# Reshaping a minibinder for an ABC transporter

The target was an ABC transporter, represented by this sequence: MRSIYENVVYGLRVRGERNRSILDEKVEKALQNAALWDEVKDRLHKSAYDLSGGQQQRLCIARALVTEPEVILLDEPTSALDPIATNSIEQLVSQLQEKVTMIIVTHSMQQAARISDYIAFMYLGEMIEFGETKAIFSNPEYQKTKDYISGRIG

The starting minibinder was: ESWKTKLLKAIAKLILKKGLKLNKKIIVIIEDAEEGGPDSDVTEEQIEELAEKIVDKLEKMMQ

In silico complex, binder last:
């Protein structure tokens, strides 16, 4: 239904930007920052429906990036993806760290270990432990955290 | 809308309100997947309290 271009540009249009040259430039930059530009640059006005699950996730990230936010929020960004696509999104997240702060919700302790600087471990709606990722994995303070790390949910 | 999304939004709102600079960090919130724990068990008040606790911890670590 909506094109790739329309998916990304929406936030800029809502803010009232009408200059097509500016819109085109910002859409390109957002897609580059989401590592999707080279795959879609010749089909921007074609439907986003035909994209792979991993490409659709990158498109969502580009849509979030287009307004140049200071913080991006990702709710389980790889939960529906196969392992190869998951790895690609995690690499993208690590690269984006140089440009934007990200707050990510996941149920995967292993993913948190790979990508995060800080972890907030939650259980039953309560924060059990918070700290730097290395400290949490090397010397967790709370038994619930230790149990979760050692149990390996998979 | 899931409580996790509501929590993320609450955290972002507090970060902006406080003018907190996180210096391009990746913060991961891990929820233990517990059998039989539906999203409806987490109240709006719990979400707001969690967001405040997380942002307070972030603020202290950034100082």
């Amino acid at each position: 239904m909506r094109s790739i271009y329309e998916n990304v540009v929406y936030g800029l249009r809502v803010r009232g930007e009408r200059n097509r040259s500016i819109l085109d430039e910002k859409v390109e930059k957002a897609l580059q920052n989401a590592a999707l530009w080279d795959e879609v640059k010749d089909r921007l006005h074609k439907s986003a429906y035909d994209l792979s699950g991993g490409q659709q996730q990158r498109l969502c990230i580009a849509r979030a990036l287009v307004t140049e936010p200071e913080v991006i929020l990702l709710d389980e960004p790889t939960s529906a993806l196969d392992p190869i696509a998951t790895n690609s999104i995690e690499q993208l997240v690590s690269q984006l760290q140089e440009k934007v702060t990200m707050i990510i919700v996941t149920h995967s302790m292993q993913q948190a270990a790979r990508i995060s600087d800080y972890i907030a471990f939650m259980y039953l709606g309560e924060m059990i432990e918070f700290g730097e990722t290395k400290a949490i994995f090397s010397n967790p303070e709370y038994q619930k955290t230790k149990d979760y790390i050692s149990g390996r949910i998979g | 809308e899931s409580w996790k999304t509501k929590l993320l939004k609450a955290i972002a709102k507090l970060i902006l309100k406080k003018g907190l600079k996180l210096n391009k960090k990746i913060i991961v919130i891990i929820e233990d997947a517990e059998e039989g724990g539906p999203d409806s068990d987490v109240t709006e008040e719990q979400i707001e309290e969690l967001a405040e606790k997380i942002v307070d911890k972030l603020e202290k670590m950034m100082q």

All structures and binding outcomes described here were computed predictions, not measurements.

## 1. Ile26Arg and Asp32Ala

Ile26, on the binder's strand, lay against target Gln97, Met102, Ile115 and Ser116. Asp32, in the following loop, touched target Phe121, Tyr123 and Tyr148. For the variant with both swaps, predicted affinity improved, and it became the running best.

Arg26 formed a salt bridge with target Asp117 and hydrogen bonds to Gln97 and the Ile115 backbone, while Ala32 kept the aspartate's contacts. Arginine's long stem and charged tip plausibly suited this partly greasy, partly polar site, although neither swap was tested alone.

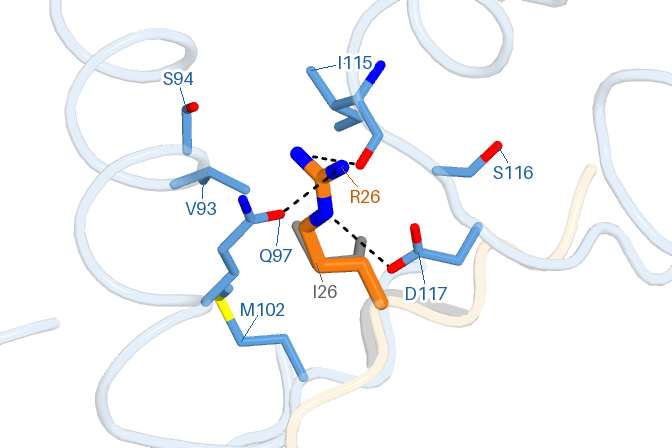
Ile26Arg, with the old side chain gray, the new one orange, and target residues including Gln97, Ile115 and Asp117 blue. Throughout, dashed lines are the polar contacts of just the one model drawn; some don't hold up in repeat predictions, and the text doesn't count them.

## 2. Lys21Arg, Leu22Phe and Ala32Leu

In the binder's loops, Lys21 formed a salt bridge with target Glu70, Leu22 touched Thr101, and Ala32 faced the target's aromatic rings. Introducing these swaps gave looser predicted binding, and they were dropped.

Arg21 lost the salt bridge, and Phe22 left target Thr101, bonding to Glu70 through its backbone. Leu32 moved to target Val105, His107 and Met122. The larger side chains may have fitted the loops poorly.

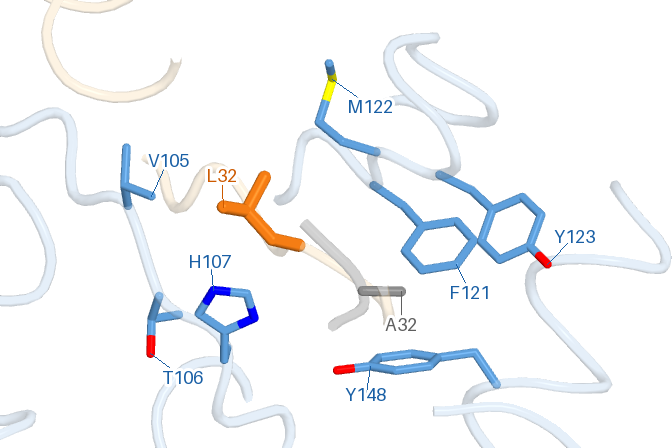
Ala32Leu with target Val105, His107, Phe121 and Tyr148.

## 3. Lys4Tyr and Ile27His

Lys4, in the binder's first helix, rested on target Val105. Strand residue Ile27 touched target Tyr118 and shared backbone hydrogen bonds with Met102 and Ile104. In silico, the pair sharply lowered affinity and was rejected.

The binder shifted, with His27 now pairing with target Asp117 and Tyr118 and Tyr4 reaching Met122. A polar ring in the hydrophobic strand may have upset its alignment, though the tyrosine could also have contributed.

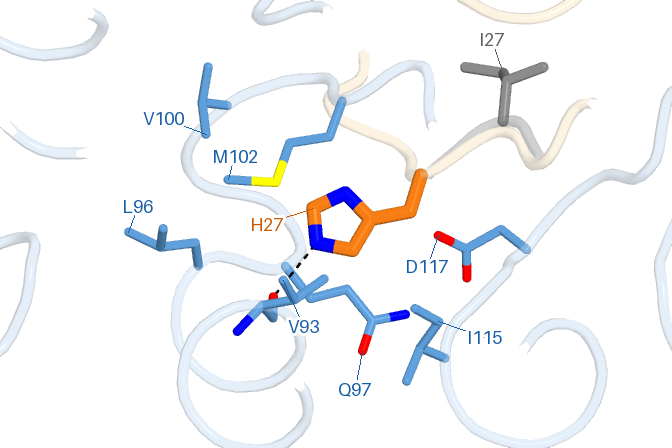
Ile27His with target Val93, Gln97, Met102 and Asp117.

## 4. Arg26Leu, Ala33Gln and Leu58Lys

Binder Arg26 held target Gln97 and Asp117, loop residue Ala33 grazed Gly154, and second-helix Leu58 leaned on Phe130. With these swaps, modelled binding deteriorated greatly versus the running best.

Leu26 scarcely reached the target, and binder residues 24 and 25 lost backbone hydrogen bonds. Gln33 found no lasting partner, while Lys58 touched target Tyr118 and Phe130. Losing the arginine's network was a likely cause, but was not isolated.

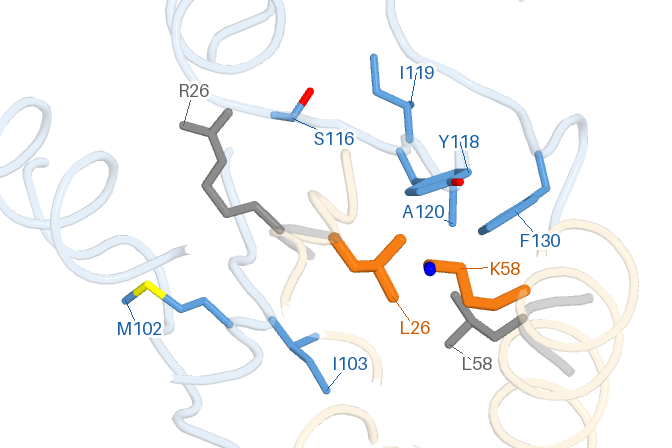
Arg26Leu and Leu58Lys with target Met102, Tyr118 and Phe130.

## 5. Glu34Arg

Glu34, in the loop after the binder's strand, hydrogen-bonded to target Tyr123. The Glu34Arg variant's predicted binding paralleled that of the running best, so glutamate stayed.

Arg34 made no stable contact, suggesting that the original hydrogen bond was worth little, as is common where water competes for polar groups.

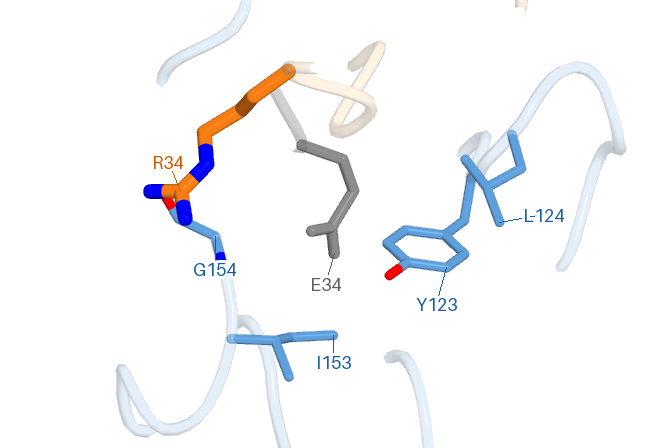
Glu34Arg with target Tyr123 and Leu124.

## 6. Ile15His

Ile15, in the binder's first helix, only brushed target Val71 and Ile103. For the Ile15His variant, computed affinity declined steeply.

His15 settled against target Val71, and binder Lys21 lost its salt bridge to Glu70. These modest changes did not fully explain so large a drop. Placing a polar ring beside hydrophobic residues may have cost it favorable interactions with water.

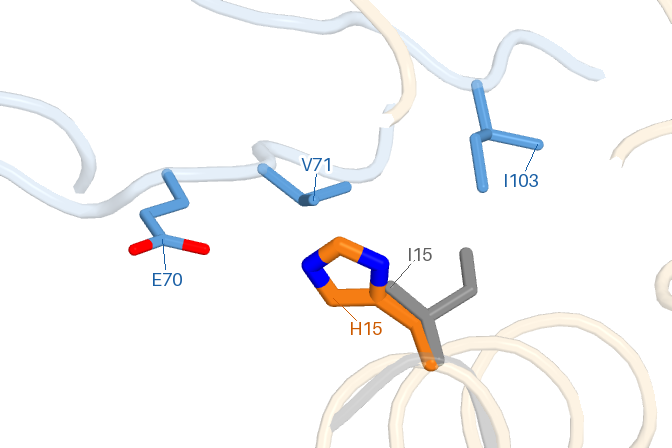
Ile15His with target Glu70, Val71 and Ile103.

## 7. Lys24Gln

Binder loop residue Lys24 lay along target Glu98, Lys99 and Val100, its backbone bonded to Thr101. Introducing Lys24Gln left predicted binding steady, and the swap was not kept.

Glutamine reproduced all these contacts, so the positive charge appeared dispensable.

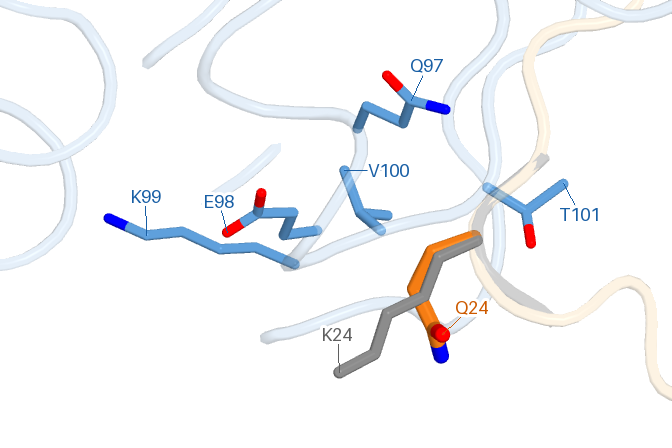
Lys24Gln with target Glu98, Lys99, Val100 and Thr101.

## 8. Ile30Asn, Glu34Leu and Leu50Gln

The binder's strand residue Ile30 nestled among target Met109, Ala112, Ile119, Phe121 and Tyr148. Glu34 bonded to target Tyr123, and second-helix Leu50 lay against the region around Met122. In silico, the swaps left affinity about the same, and none was retained.

Asn30 gave up the aromatic contacts but bonded to the backbone of target Thr106. Gln50 did likewise with target Met127, and Leu34 touched Leu124. New hydrogen bonds may have offset the lost packing.

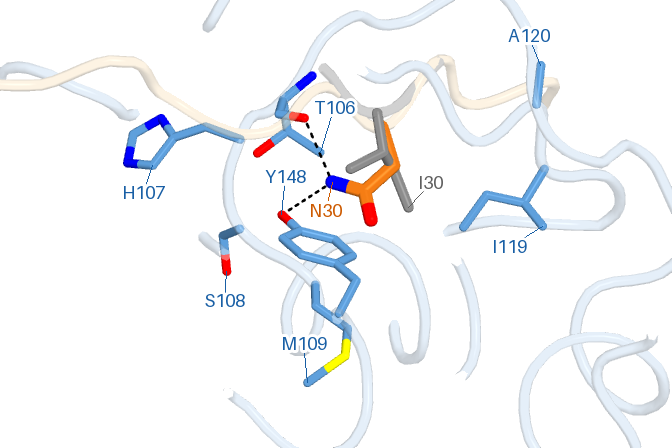
Ile30Asn with target Thr106, Met109, Ile119 and Tyr148.

## 9. Glu31Asp

Glu31 ended the binder's strand, pairing with target Thr106, touching Met122 and bonding to the Leu124 backbone. With Glu31Asp, modelled binding improved over the running best, and the swap was carried forward.

Asp31 retained only the backbone pairing, so the contacts did not explain the gain. Perhaps the shorter side chain accommodated the same charge with less strain.

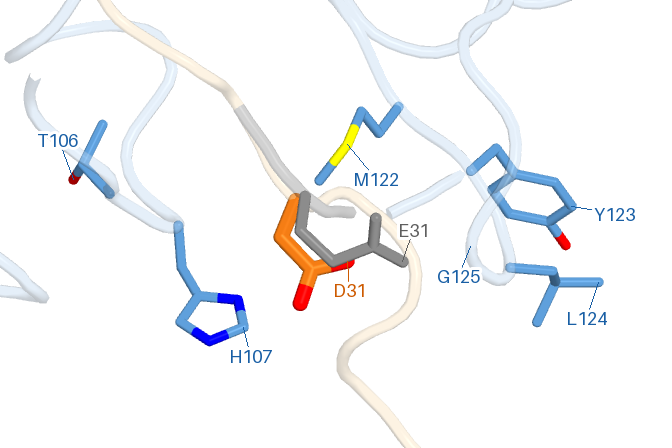
Glu31Asp with target Thr106, Met122 and Leu124.

## 10. Glu34Arg in the Asp31 background

Binder Glu34 now had no persistent target partner. The Glu34Arg variant's predicted binding matched that of the running best, which was unchanged.

Arg34 merely skimmed target His107. Reversing the charge probably mattered little because this position sat at the fringe of the interface.

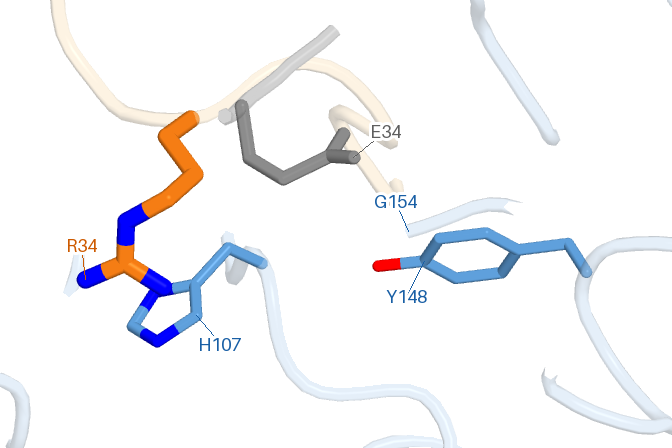
Glu34Arg with target His107, Tyr148 and Gly154.

## 11. Arg26Trp and Asp31Glu

On the binder's strand, Arg26 bridged to target Asp117, and Asp31 paired with Thr106. For this double variant, predicted affinity fell heavily.

Trp26 spread over target Val93, Ser94 and nearby residues, keeping the backbone pairing but losing the salt bridge and side-chain hydrogen bonds. Glu31 still paired with target Thr106. Restoring glutamate undid an earlier gain, but the size of the fall suggested that bulk also failed to replace arginine's polar bonds.

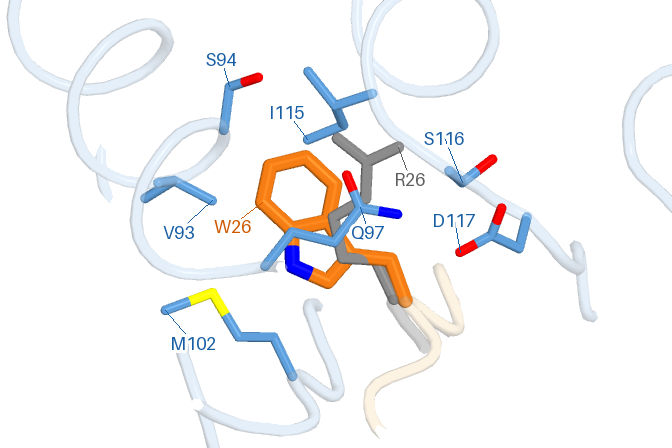
Arg26Trp with target Val93, Ser94, Gln97 and Asp117.

## 12. Lys25Val, Ile30Phe and Glu34Arg

Lys25, just before the binder's strand, lay against target Asp117 and Tyr118. Binder Ile30 occupied its hydrophobic site, and Glu34 was free. Introducing the three swaps loosened predicted binding, and the variant was set aside.

Val25 lost both of those contacts. Phe30 left target Ile119 but reached Thr106, His107 and Ser108, and Arg34 also met His107. Removing a positive charge near target Asp117 may have hurt, though this variant alone could not assign the loss.

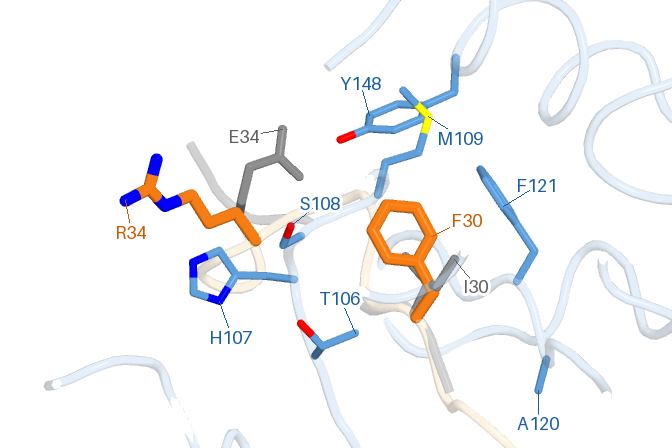
Ile30Phe and Glu34Arg with target His107, Met109, Phe121 and Tyr148.

## 13. Lys4Gln

Binder Lys4 touched target Val105, its initial salt bridge to Glu76 no longer present. In silico, Lys4Gln did not appreciably alter affinity, and lysine stayed.

Gln4 made the same contact, which presumably depended on the side chain's carbon stem more than its charge.

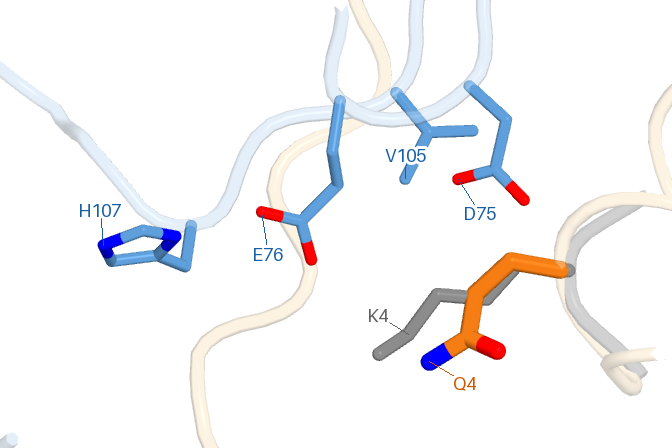
Lys4Gln with target Glu76 and Val105.

## 14. Ile30Phe

Binder Ile30 still sat among target Met109, Ala112, Ile119, Phe121 and Tyr148. With Ile30Phe alone, modelled binding held steady versus the running best, which remained in place.

The ring again exchanged target Ile119 for Thr106, His107 and Ser108. Elsewhere, binder Ile29 gained a contact while Leu7 and Val28 lost some packing, so the changes may have cancelled.

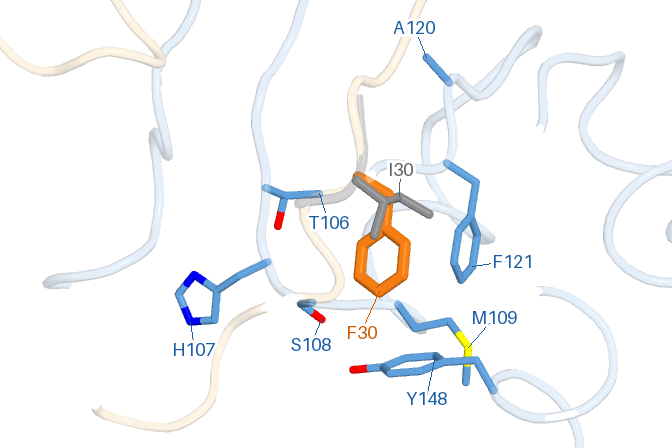
Ile30Phe with target Thr106, His107, Ser108 and Met109.

## 15. Lys25Val and Val42Met

Binder Lys25 touched target Asp117 and Tyr118, whereas loop residue Val42 had no regular partner. This variant's predicted binding underperformed the running best.

Val25 kept its backbone pairing with target Met102 and added a bond to Thr101, but abandoned Asp117 and Tyr118. Met42 reached target Gly125. Suspicion fell on Lys25Val, which this variant shared with variant 12.

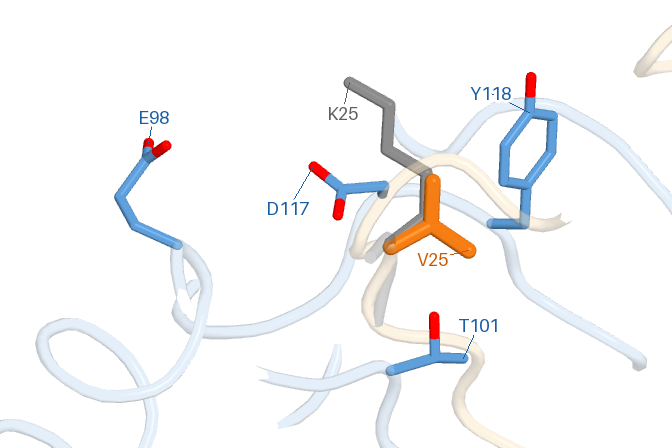
Lys25Val with target Thr101, Asp117 and Tyr118.

## 16. Lys25Val and Glu34Arg

This variant replaced the same binder lysine, beside target Asp117 and Tyr118, along with the unengaged Glu34. For the pair, computed affinity declined.

Val25 lost the same contacts as before, and Arg34 touched target His107. Since Glu34Arg alone had been neutral, valine was the probable cause. Short and uncharged, it could not mimic a lysine reaching toward an acidic residue.

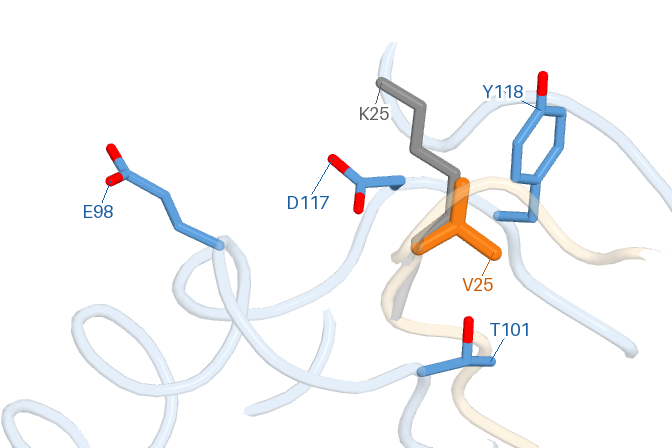
Lys25Val with target Glu98, Thr101, Asp117 and Tyr118.

## 17. Leu22Lys, Ala33Leu and Glu34Arg

In the binder's loops, Leu22 rested on target Thr101 and Ala33 on Leu124, while Glu34 remained free. Introducing these swaps weakened predicted binding, and they were discarded.

Neither Lys22 nor Arg34 held the target, Leu33 kept the alanine's contact, and several contacts near the binder's amino terminus disappeared. As in variant 2, losing Leu22 may have mattered, but other swaps accompanied it both times.

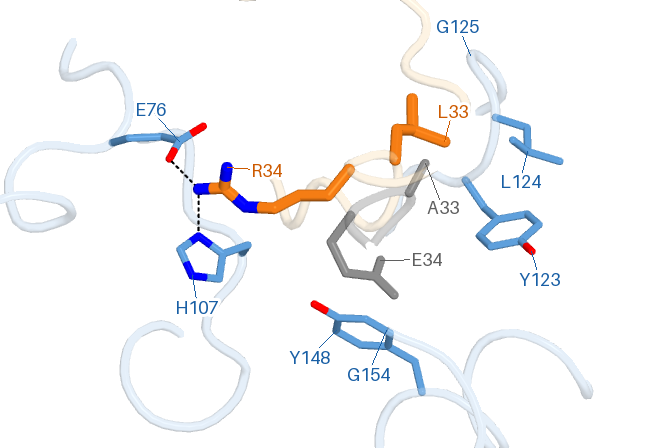
Glu34Arg and Ala33Leu with target His107, Tyr123 and Leu124.

## 18. Leu8Ala, Lys24Gly and Ile30Phe

Leu8, in the binder's first helix, covered target Leu73, Asp75, Ile103 and Val105. Lys24 lined target residues 98 to 100, and Ile30 sat by Met109 and Phe121. In silico, the combination raised affinity and became the running best.

Ala8 made only glancing contacts, Gly24 gained a backbone hydrogen bond with target Glu98, and Phe30 spread out as before. Glycine's flexibility may have let the loop fit more closely. Ile30Phe alone had been neutral, so the gain apparently needed at least one of the other swaps.

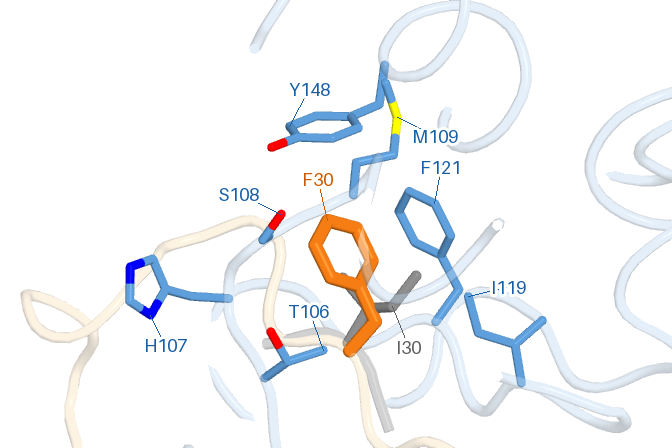
Ile30Phe with target His107, Met109, Ile119, Phe121 and Tyr148.

## 19. Lys9Glu, Ala33Lys and Met61Ala

The binder's first-helix Lys9 touched target Leu73, loop residue Ala33 met Tyr123, and second-helix Met61 lay across Tyr118 and Phe130. With these swaps, modelled binding stayed level with the running best, and none was adopted.

Glu9 still touched target Leu73, Lys33 only grazed Tyr148 and Gly154, and Ala61 retained Tyr118. These side chains seemed secondary, although opposing effects could not be excluded.

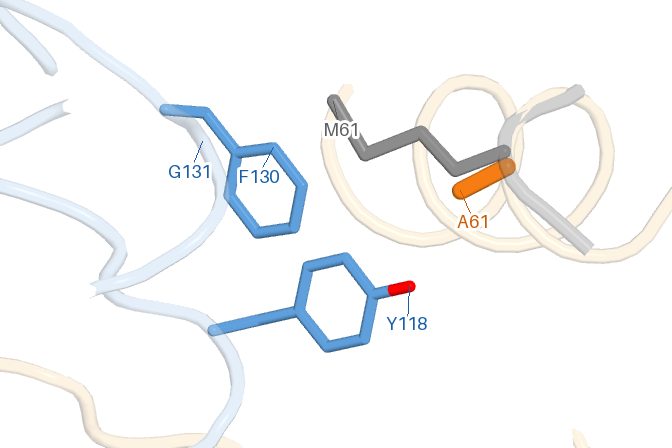
Met61Ala with target Tyr118, Phe130 and Gly131.

## The final design and what the predictions favored

Variant 18 was the best overall, with far better predicted binding than the start. It carried Leu8Ala, Lys24Gly, Ile26Arg, Ile30Phe, Glu31Asp and Asp32Ala.

Its sequence was: ESWKTKLAKAIAKLILKKGLKLNGKRIVIFDAAEEGGPDSDVTEEQIEELAEKIVDKLEKMMQ

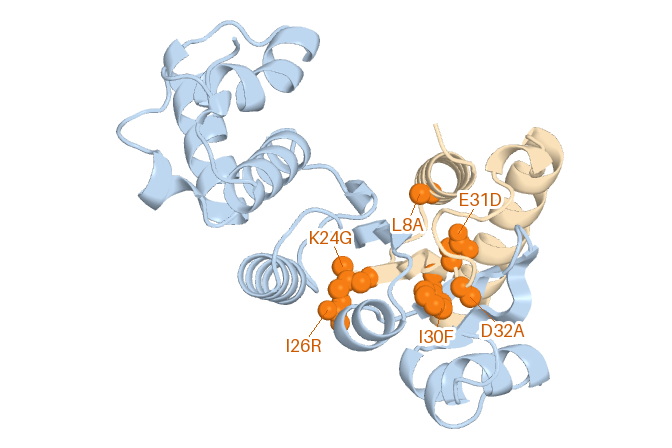
The final complex, with the target pale blue, the binder pale orange and side chains that differ from the start as orange spheres.

The predictions favored a binder whose residues 25 to 32 paired, backbone to backbone, between target segments Met102 to Thr106 and Asp117 to Met122. At one end, they preferred long, positive side chains, Lys25 and Arg26, near target Asp117. The binder's hydrophobic Ile27, Val28 and Ile29 filled the middle, position 30 accepted isoleucine or phenylalanine, and position 31 preferred aspartate to glutamate. Small flanking residues, Gly24 and Ala32, appeared in improved variants, though never as lone swaps.

Around this strand, the best model kept binder Ile15 and Leu22 hydrophobic, Lys21 bridged to target Glu70, and a nonpolar helix face over target Tyr118 and Phe130. Charge mattered little at binder positions 4, 24 and 34. The predictions argued most directly against histidine at 15 and valine at 25. Combined swaps also cautioned against replacing Arg26 with a hydrophobic residue, placing histidine at 27, or giving up Leu22.